# Notebook: a two-helix minibinder against a PAP2-family phosphatase

The target was a phosphatase PAP2 family protein from a Bacillota bacterium.

Target sequence: MAAIRSSDEWLFRLLNTRFRCRLLDKISVWITHTGSAGFTIGITLASVLAGLYERRNYLVAGSRAFAALAGSSLVSHIVKRLVNRPRPIFRLDHIRTFNVPICAYSFPSGHTTASFAVGVSYALAFPAYSTLWLLWAALVGWSRIYVGVHYPSDVLAGGLVGTFFAYLSRQLIPGFF

Starting binder, 63 residues: SPENMSPEQKKEYDARSAKLMKAMEATRKKTFAAGKNGEGTPEFKALVAEFLKLHAEKYALDQ

Predicted structure:
């Protein structure tokens, strides 16, 4: 337990304070907002609406992504309260922080959960664009560490939860292609 | 938003921002110290809640 916590803190400091520059500061804030509830809900709703109008594959993909987002957010909400992990700003000195919205609960990362739920869902639906979606989700995860709000283990757990729900929603919501 | 403020609005923003930043840092330091006595204590949880309230006010002020 102590060794895992030390590695988590070490990697946090590597990504938050050592590997930084002015360009990454701007990129991280921009990218981190794309993992927000508003942005991820917006993407999935736009996909559903596009599918109702013209393209059935956008309807199926958007429905699966939205279900994954909803299910993973519910689990993340429950796990946050069960684990009740303090964020790095309450445990560590000498870290860089940014003015982004936060709650009390560090574990797991909600932005990372949402971005992997959506990103993996679209990667599965549109394999030709899978690299783009998975890179985006990974960059969201990285940004949470960079802006100082999450440990690497929070991000890893969020990605696993989001990915799990992306596969589950695919199993539960049928598609005809 | 800071870029659209009148001189009077800018003065009020600066005063409120400075007050919030000072309160946030003071609360963060108390929270860090309280954490050494256990992160499950009512004192620690209350200080975290106070910090988050101040942080949300600062975030809203900056929007």
């Amino acid at each position: 337990m102590a060794a895992i916590r030390s590695s988590d803190e070490w990697l946090f400091r590597l990504l938050n304070t050592r590997f930084r520059c002015r360009l990454l500061d701007k990129i991280s804030v921009w990218i981190t907002h794309t993992g927000s509830a508003g942005f991820t809900i917006g993407i999935t709703l736009a996909s559903v609406l596009a599918g109702l109008y013209e393209r059935r594959n956008y309807l199926v993909a958007g429905s699966r992504a939205f279900a994954a987002l909803a299910g993973s957010s519910l689990v993340s909400h429950i796990v946050k309260r069960l684990v009740n992990r303090p964020r790095p700003i309450f445990r560590l000195d000498h870290i860089r922080t940014f003015n982004v919205p936060i709650c009390a609960y560090s574990f797991p990362s909600g932005h990372t959960t949402a971005s992997f739920a959506v990103g993996v869902s679209y990667a599965l639906a549109f394999p030709a664009y899978s690299t783009l979606w998975l890179l985006w989700a990974a960059l969201v995860g990285w940004s949470r560490i960079y802006v100082g709000v999450h440990y690497p283990s929070d991000v890893l757990a969020g990605g696993l939860v989001g990915t799990f729900f992306a596969y589950l929603s695919r199993q539960l919501i049928p598609g005809f292609f | 938003s800071p870029e659209n403020m009148s001189p009077e609005q800018k003065k009020e923003y600066d005063a409120r921002s400075a007050k919030l930043m000072k309160a946030m840092e003071a609360t963060r330091k108390k929270t860090f110290a309280a954490g050494k006595n256990g992160e499950g204590t009512p004192e620690f949880k209350a200080l975290v809640a106070e910090f988050l309230k101040l942080h949300a006010e600062k975030y809203a002020l900056d929007q």

Every structure and every change in binding below was computed: a structure prediction model judged the interface of each variant, and nothing was measured at the bench.

## The loop and the arginine of helix 1

The starting design served as the first reference, meaning the best design so far. Introduced into it, E39→Q produced a large predicted loss in binding to the target. E39 sat in the binder's loop between its two interface helices, where it lay against the target's P86 and R91 and formed a salt bridge with R91. Q39 kept both neighbors but, being uncharged, could not keep the salt bridge. That was the only contact seen to change, though it is uncertain whether it accounts for so large a drop. The reference stayed as it was.

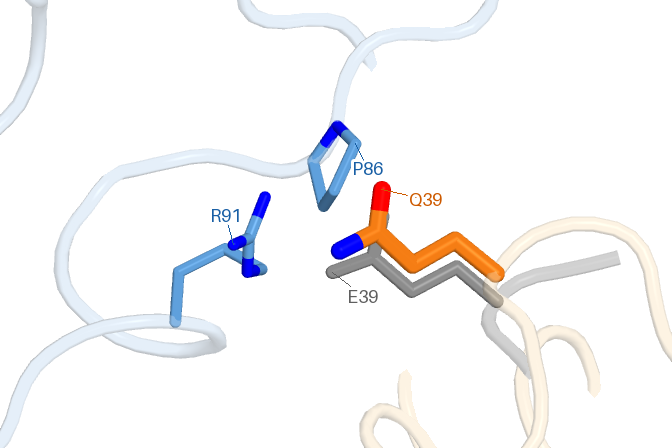
Close-up of E39→Q beside the target's P86 and R91, with the old side chain in gray, the new one in orange and the target's residues in blue. Here and below, any dashes link polar atoms that lie close in one sampled model; the description keeps to bonds found in a majority of the models.

Following R28→W, predicted binding to the target was strongly reduced. R28, on helix 1 of the binder, had made a salt bridge with the target's D93. Tryptophan is large and aromatic but carries no charge, so it could not replace that pairing, which is a likely part of the loss. The model did not place W28 reliably, so its new surroundings are unknown. The reference was kept.

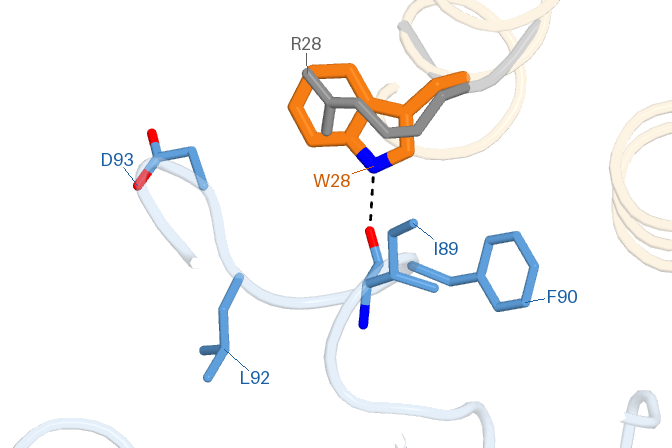
Close-up of R28→W on the binder, with the target's I89, F90, L92 and D93.

## The inner face of helix 2

With H55→I, the predicted affinity of the binder for the target fell sharply. H55, on helix 2, had hydrogen-bonded to the backbone of the target's V100 and rested on I102. Isoleucine's side chain cannot hydrogen-bond, so the backbone partner was probably left unsatisfied. The position of I55 itself was too uncertain to read. The reference did not change.

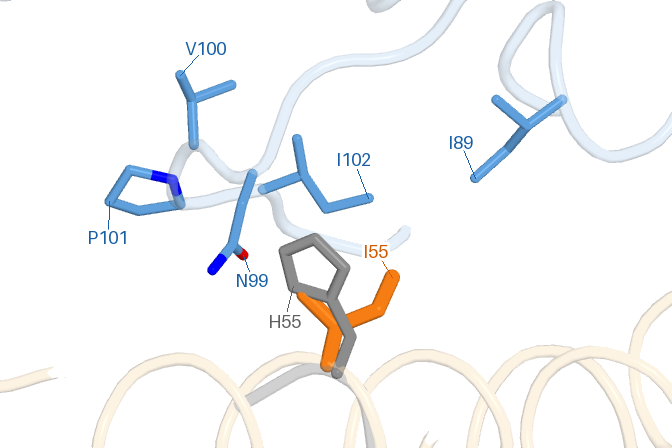
Close-up of H55→I, laid onto the earlier design's pose, with the target's I89, N99, V100, P101 and I102.

F51→I — predicted call: much worse. F51, also on helix 2, had been in contact with the target's I89 and F90, both greasy residues. Isoleucine is greasy too, but it is smaller and has no aromatic ring, so it probably covered less of that pair. No trustworthy placement came back for I51, and the reference stood.

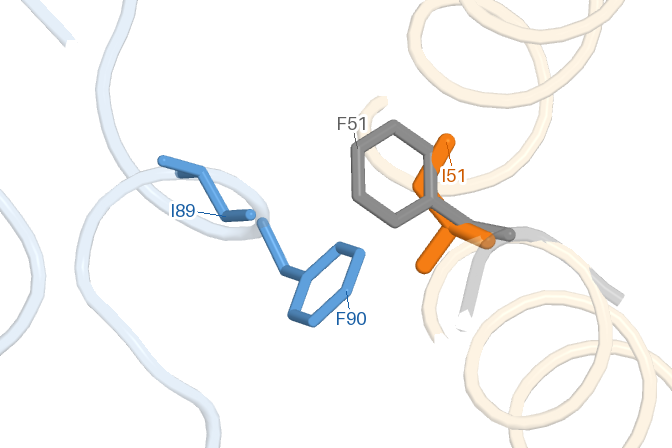
Close-up of F51→I, laid onto the earlier design's pose, with the target's I89 and F90.

Introduced into the reference, F44→I produced a large predicted loss in binding to the target. F44 sat near the start of helix 2 and lay against the target's P86. The substitution kept the position greasy but removed the flat ring, and with it some of the surface available to the proline; that may be why it failed. The model was unsure where I44 went. The reference was unchanged.

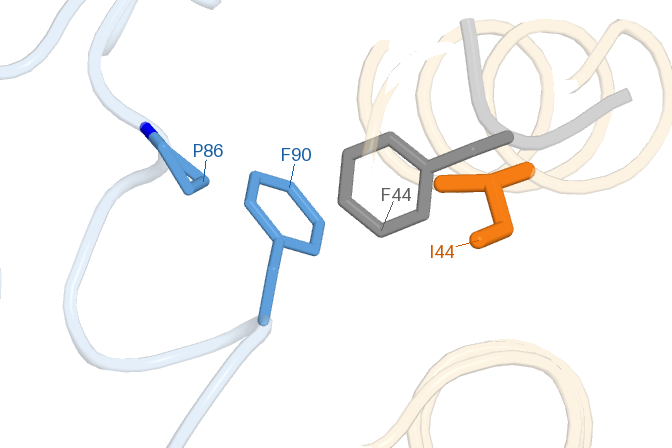
Close-up of F44→I on the binder, with the target's P86 and F90.

## The loop, helix 2 and the target's backbone

Following E39→T/H55→N, predicted binding to the target was enhanced, and this double mutant became the new reference. In the loop, T39 still touched the target's P86 and R91, without the salt bridge that E39 had made. On helix 2, N55 hydrogen-bonded to the backbone of both V100 and I102, where H55 had reached only V100. Elsewhere, the binder's R28 gained a hydrogen bond to the backbone of I89 and F44 gained contact with F90, while D62 lost its hydrogen bond to N99. The extra backbone bond from N55 may have helped, but the two substitutions arrived together and their shares cannot be separated. The result does show that a salt bridge from position 39 was not indispensable, which leaves the failure of E39→Q only partly explained.

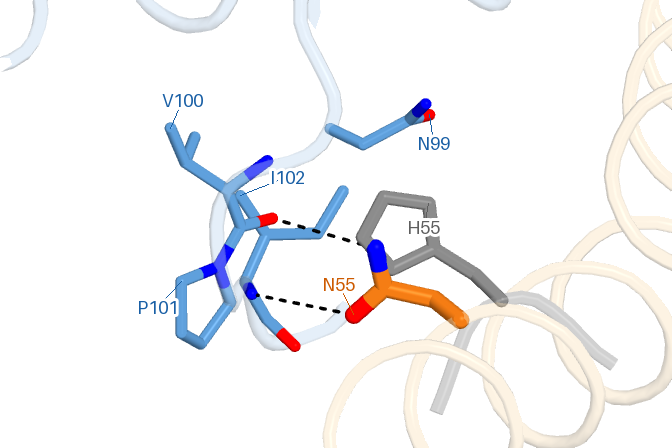
Close-up of H55→N on the binder, with the target's N99, V100, P101 and I102.

With T31→K/T39→K, the predicted affinity of the binder for the target dropped steeply. T31, on helix 1, had lain against the target's F90, and T39 against P86 and R91. The pair of substitutions put one positive charge where the neighbor was a greasy ring and another close to the positively charged R91. Either could plausibly hurt, and the mutant does not say which did. Neither lysine was confidently placed, and the reference was retained.

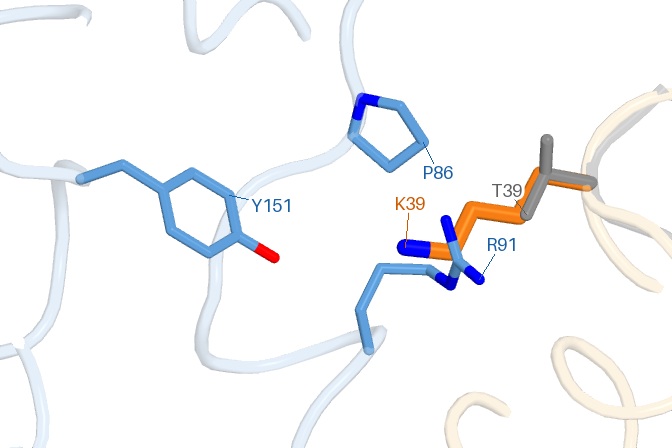
Close-up of T39→K, laid onto the earlier design's pose, with the target's P86, R91 and Y151.

N55→L — predicted call: much worse. The reference's N55 had held the backbone of the target's V100 and I102 through hydrogen bonds. Leucine is close to asparagine in size but has no polar group to offer, so losing those bonds is the likely reason, as it was for isoleucine at the same position. The pose of L55 was unclear. N55 stayed in the reference.

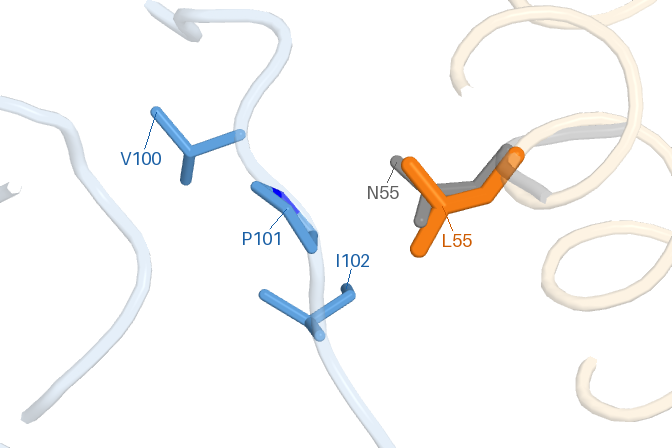
Close-up of N55→L, laid onto the earlier design's pose, with the target's V100, P101 and I102.

Introduced into the reference, N55→Q/Y59→F produced essentially no net change in predicted binding to the target. Q55 kept the hydrogen bonds to the backbone of V100 and I102 and added one to N99. One turn further along helix 2, Y59 had touched only P101, whereas F59 met N99, V100 and P101. The binder's V48 also picked up A104. These added contacts brought no predicted benefit, and the contacts do not explain why. Glutamine seems to have been tolerated because it is still polar, although a small effect of one substitution could have hidden an opposite one. The reference was not replaced.

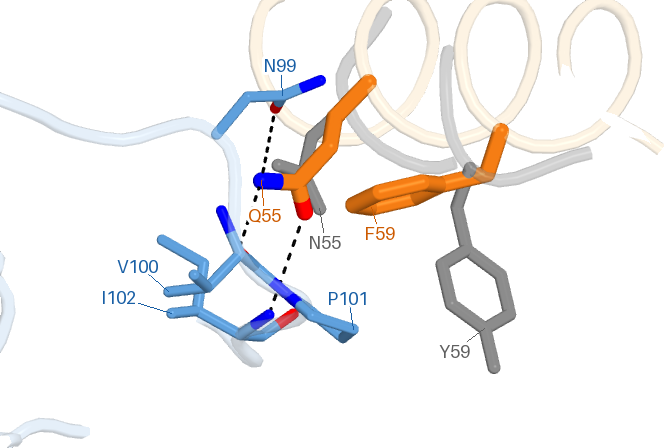
Close-up of N55→Q and Y59→F on the binder, with the target's N99, V100, P101 and I102.

## Position 32 of helix 1

Following F32→I, predicted binding to the target was enhanced, and the mutant became the new reference. F32 had lain against the target's R91, L92 and D93; I32 touched F90, R91 and D93. Around it, the binder's V48 gained A104, L52 gained F90 and N55 gained a hydrogen bond to N99, while F44 lost F90. The smaller greasy side chain probably fitted better here, letting the neighboring contacts settle, and this was a single substitution, so the gain belongs to it.

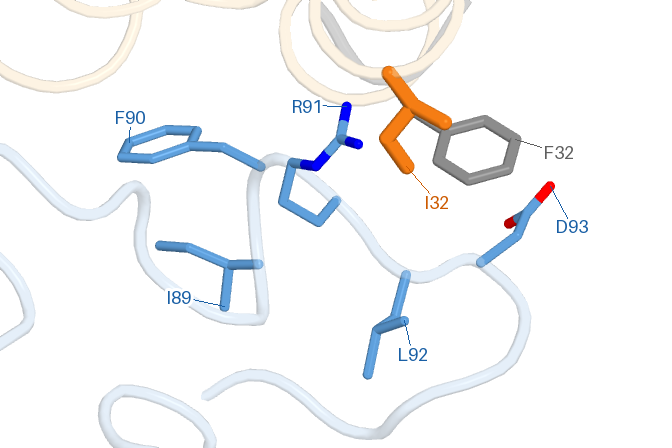
Close-up of F32→I on the binder, with the target's I89, F90, R91, L92 and D93.

With I32→T/K58→L, the predicted affinity of the binder for the target fell sharply. T32 still touched F90 and R91 and hydrogen-bonded to D93, and on helix 2 L58 stayed against N99 as K58 had. Elsewhere F44 regained F90, but the salt bridge between the binder's R28 and D93, the V48 contact with A104 and the N55 bond to N99 all disappeared. Threonine offers less greasy surface than isoleucine, which may have mattered, but K58→L could also have contributed. The reference stayed put.

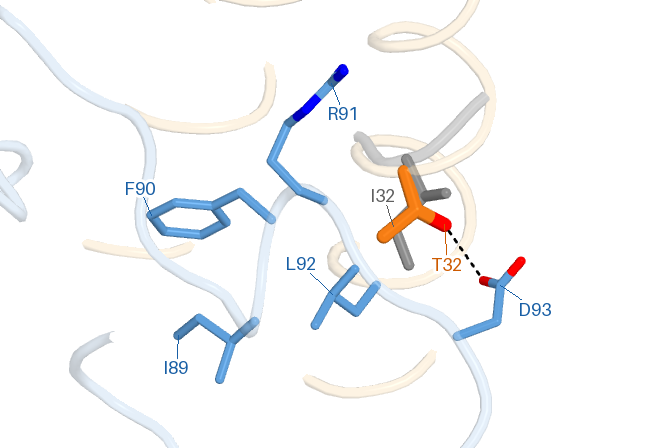
Close-up of I32→T on the binder, with the target's I89, F90, R91, L92 and D93.

## Both helices around I89 to D93

M24→L/T39→V — predicted call: no clear difference. M24, on helix 1, lay at the edge of the interface with only a marginal contact to the target's N99, and L24 was no closer. In the loop, V39 kept T39's contacts with P86 and R91. Both were modest swaps in size, which fits the flat result. The model did lose the R28 salt bridge with D93 and the L52 contact with F90, without a matching predicted penalty. The reference was kept.

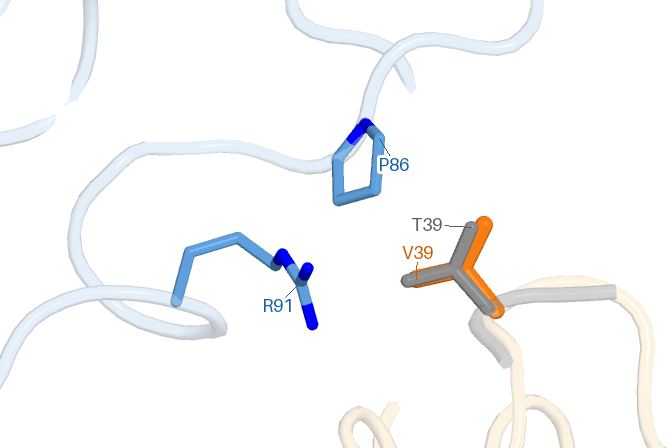
Close-up of T39→V on the binder, with the target's P86 and R91.

Introduced into the reference, F51→E produced a large predicted loss in binding to the target. F51 had been covering I89 and F90. Glutamate would bring a negative charge to that greasy pair and remove the ring, a poor chemical match that probably explains the drop. E51 had no dependable placement. F51 remained in the reference.

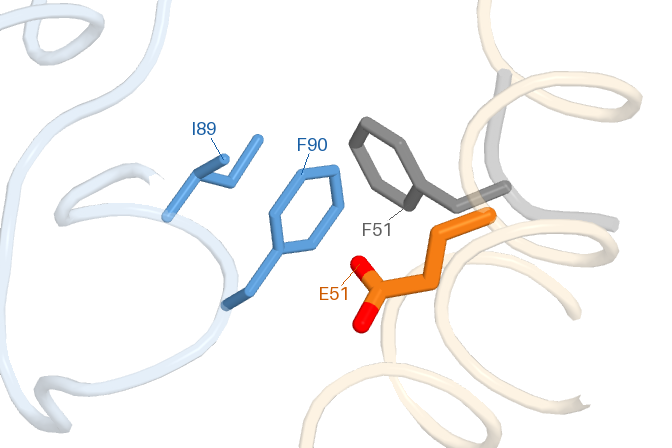
Close-up of F51→E on the binder, with the target's I89 and F90.

Following R28→Q/K36→S, predicted binding to the target was strongly reduced. In the reference, R28 hydrogen-bonded to the backbone of I89 and L92, lay against I89 and formed a salt bridge with D93. Glutamine is polar but shorter and uncharged, so it could not restore the salt bridge. K36, further along helix 1, had only grazed R91. R28 looks the likelier source of the loss, but the two were not tested apart, and neither new side chain was confidently positioned. The reference held.

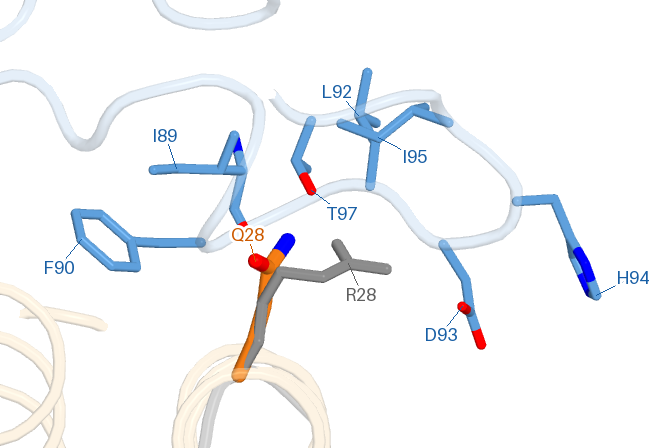
Close-up of R28→Q, laid onto the earlier design's pose, with the target's I89, F90, L92, D93, H94, I95 and T97.

With I32→H/F51→L, the predicted affinity of the binder for the target fell steeply. H32 touched R91, L92 and D93 and hydrogen-bonded to D93, but no longer met F90. L51 kept F90 and lost I89. Y59 gained N99 and V100, and D62 gained a hydrogen bond to N99; R28's salt bridge, V48's contact with A104 and N55's bond to N99 were lost. Reduced greasy cover over I89 and F90 is a reasonable explanation, shared between the two substitutions. The reference did not move.

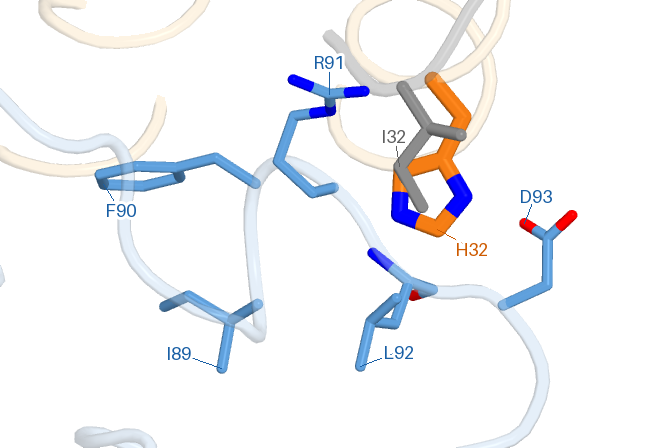
Close-up of I32→H on the binder, with the target's I89, F90, R91, L92 and D93.

R28→F/G35→D — predicted call: much worse. F28 could offer neither the charge nor the hydrogen bonds of R28. G35, on helix 1, had hydrogen-bonded to the target's R91 through its own backbone, and aspartate added a bulkier, charged side chain there. The missing arginine is a plausible cause, but the share due to D35 is unknown, and the model settled on no clear position for either residue. The reference was unchanged.

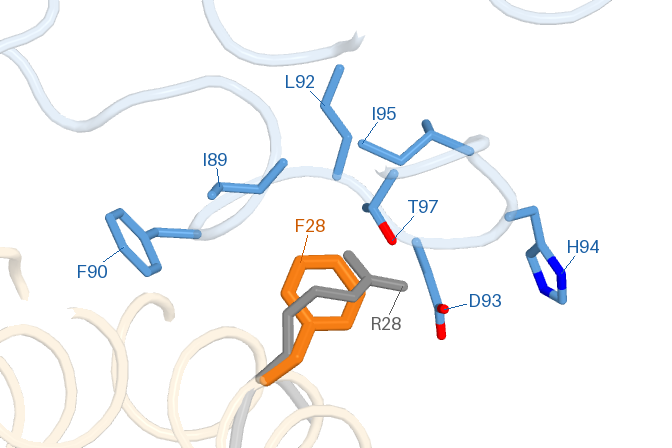
Close-up of R28→F, laid onto the earlier design's pose, with the target's I89, F90, L92, D93, H94, I95 and T97.

The best design was therefore the F32→I mutant, which also carried E39→T and H55→N. Its predicted binding was far better than that of the starting design.

Final binder: SPENMSPEQKKEYDARSAKLMKAMEATRKKTIAAGKNGTGTPEFKALVAEFLKLNAEKYALDQ

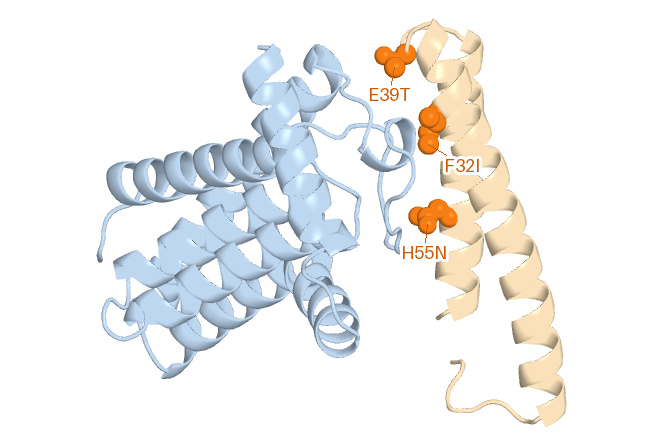
The whole final complex, with the target in pale blue, the binder in pale orange and the side chains that differ from the start as orange spheres.

## What this target wants from a binder

The predictions favor a greasy center on the target's I89 and F90, framed by polar contacts. Position 51 wants phenylalanine: isoleucine and glutamate each failed alone, and leucine failed alongside another change. Position 44 likewise favored phenylalanine over isoleucine against P86. At position 32, isoleucine beat phenylalanine, while threonine and histidine appeared only in failed double mutants.

Position 28 favors arginine, close to D93 and the backbone of I89 and L92. Tryptophan failed alone, and glutamine and phenylalanine failed in company. The salt bridge alone is not the whole account, since it vanished from one model at no clear cost.

Position 55 needs a side chain that can hydrogen-bond to the target's backbone around V100. Asparagine served well and glutamine was tolerated in a double mutant, but leucine and isoleucine should be avoided. In the loop, position 39 accepted threonine or valine in combination, so a charge facing R91 is not required; glutamine did poorly there for reasons still unclear, and lysine is a doubtful choice beside R91.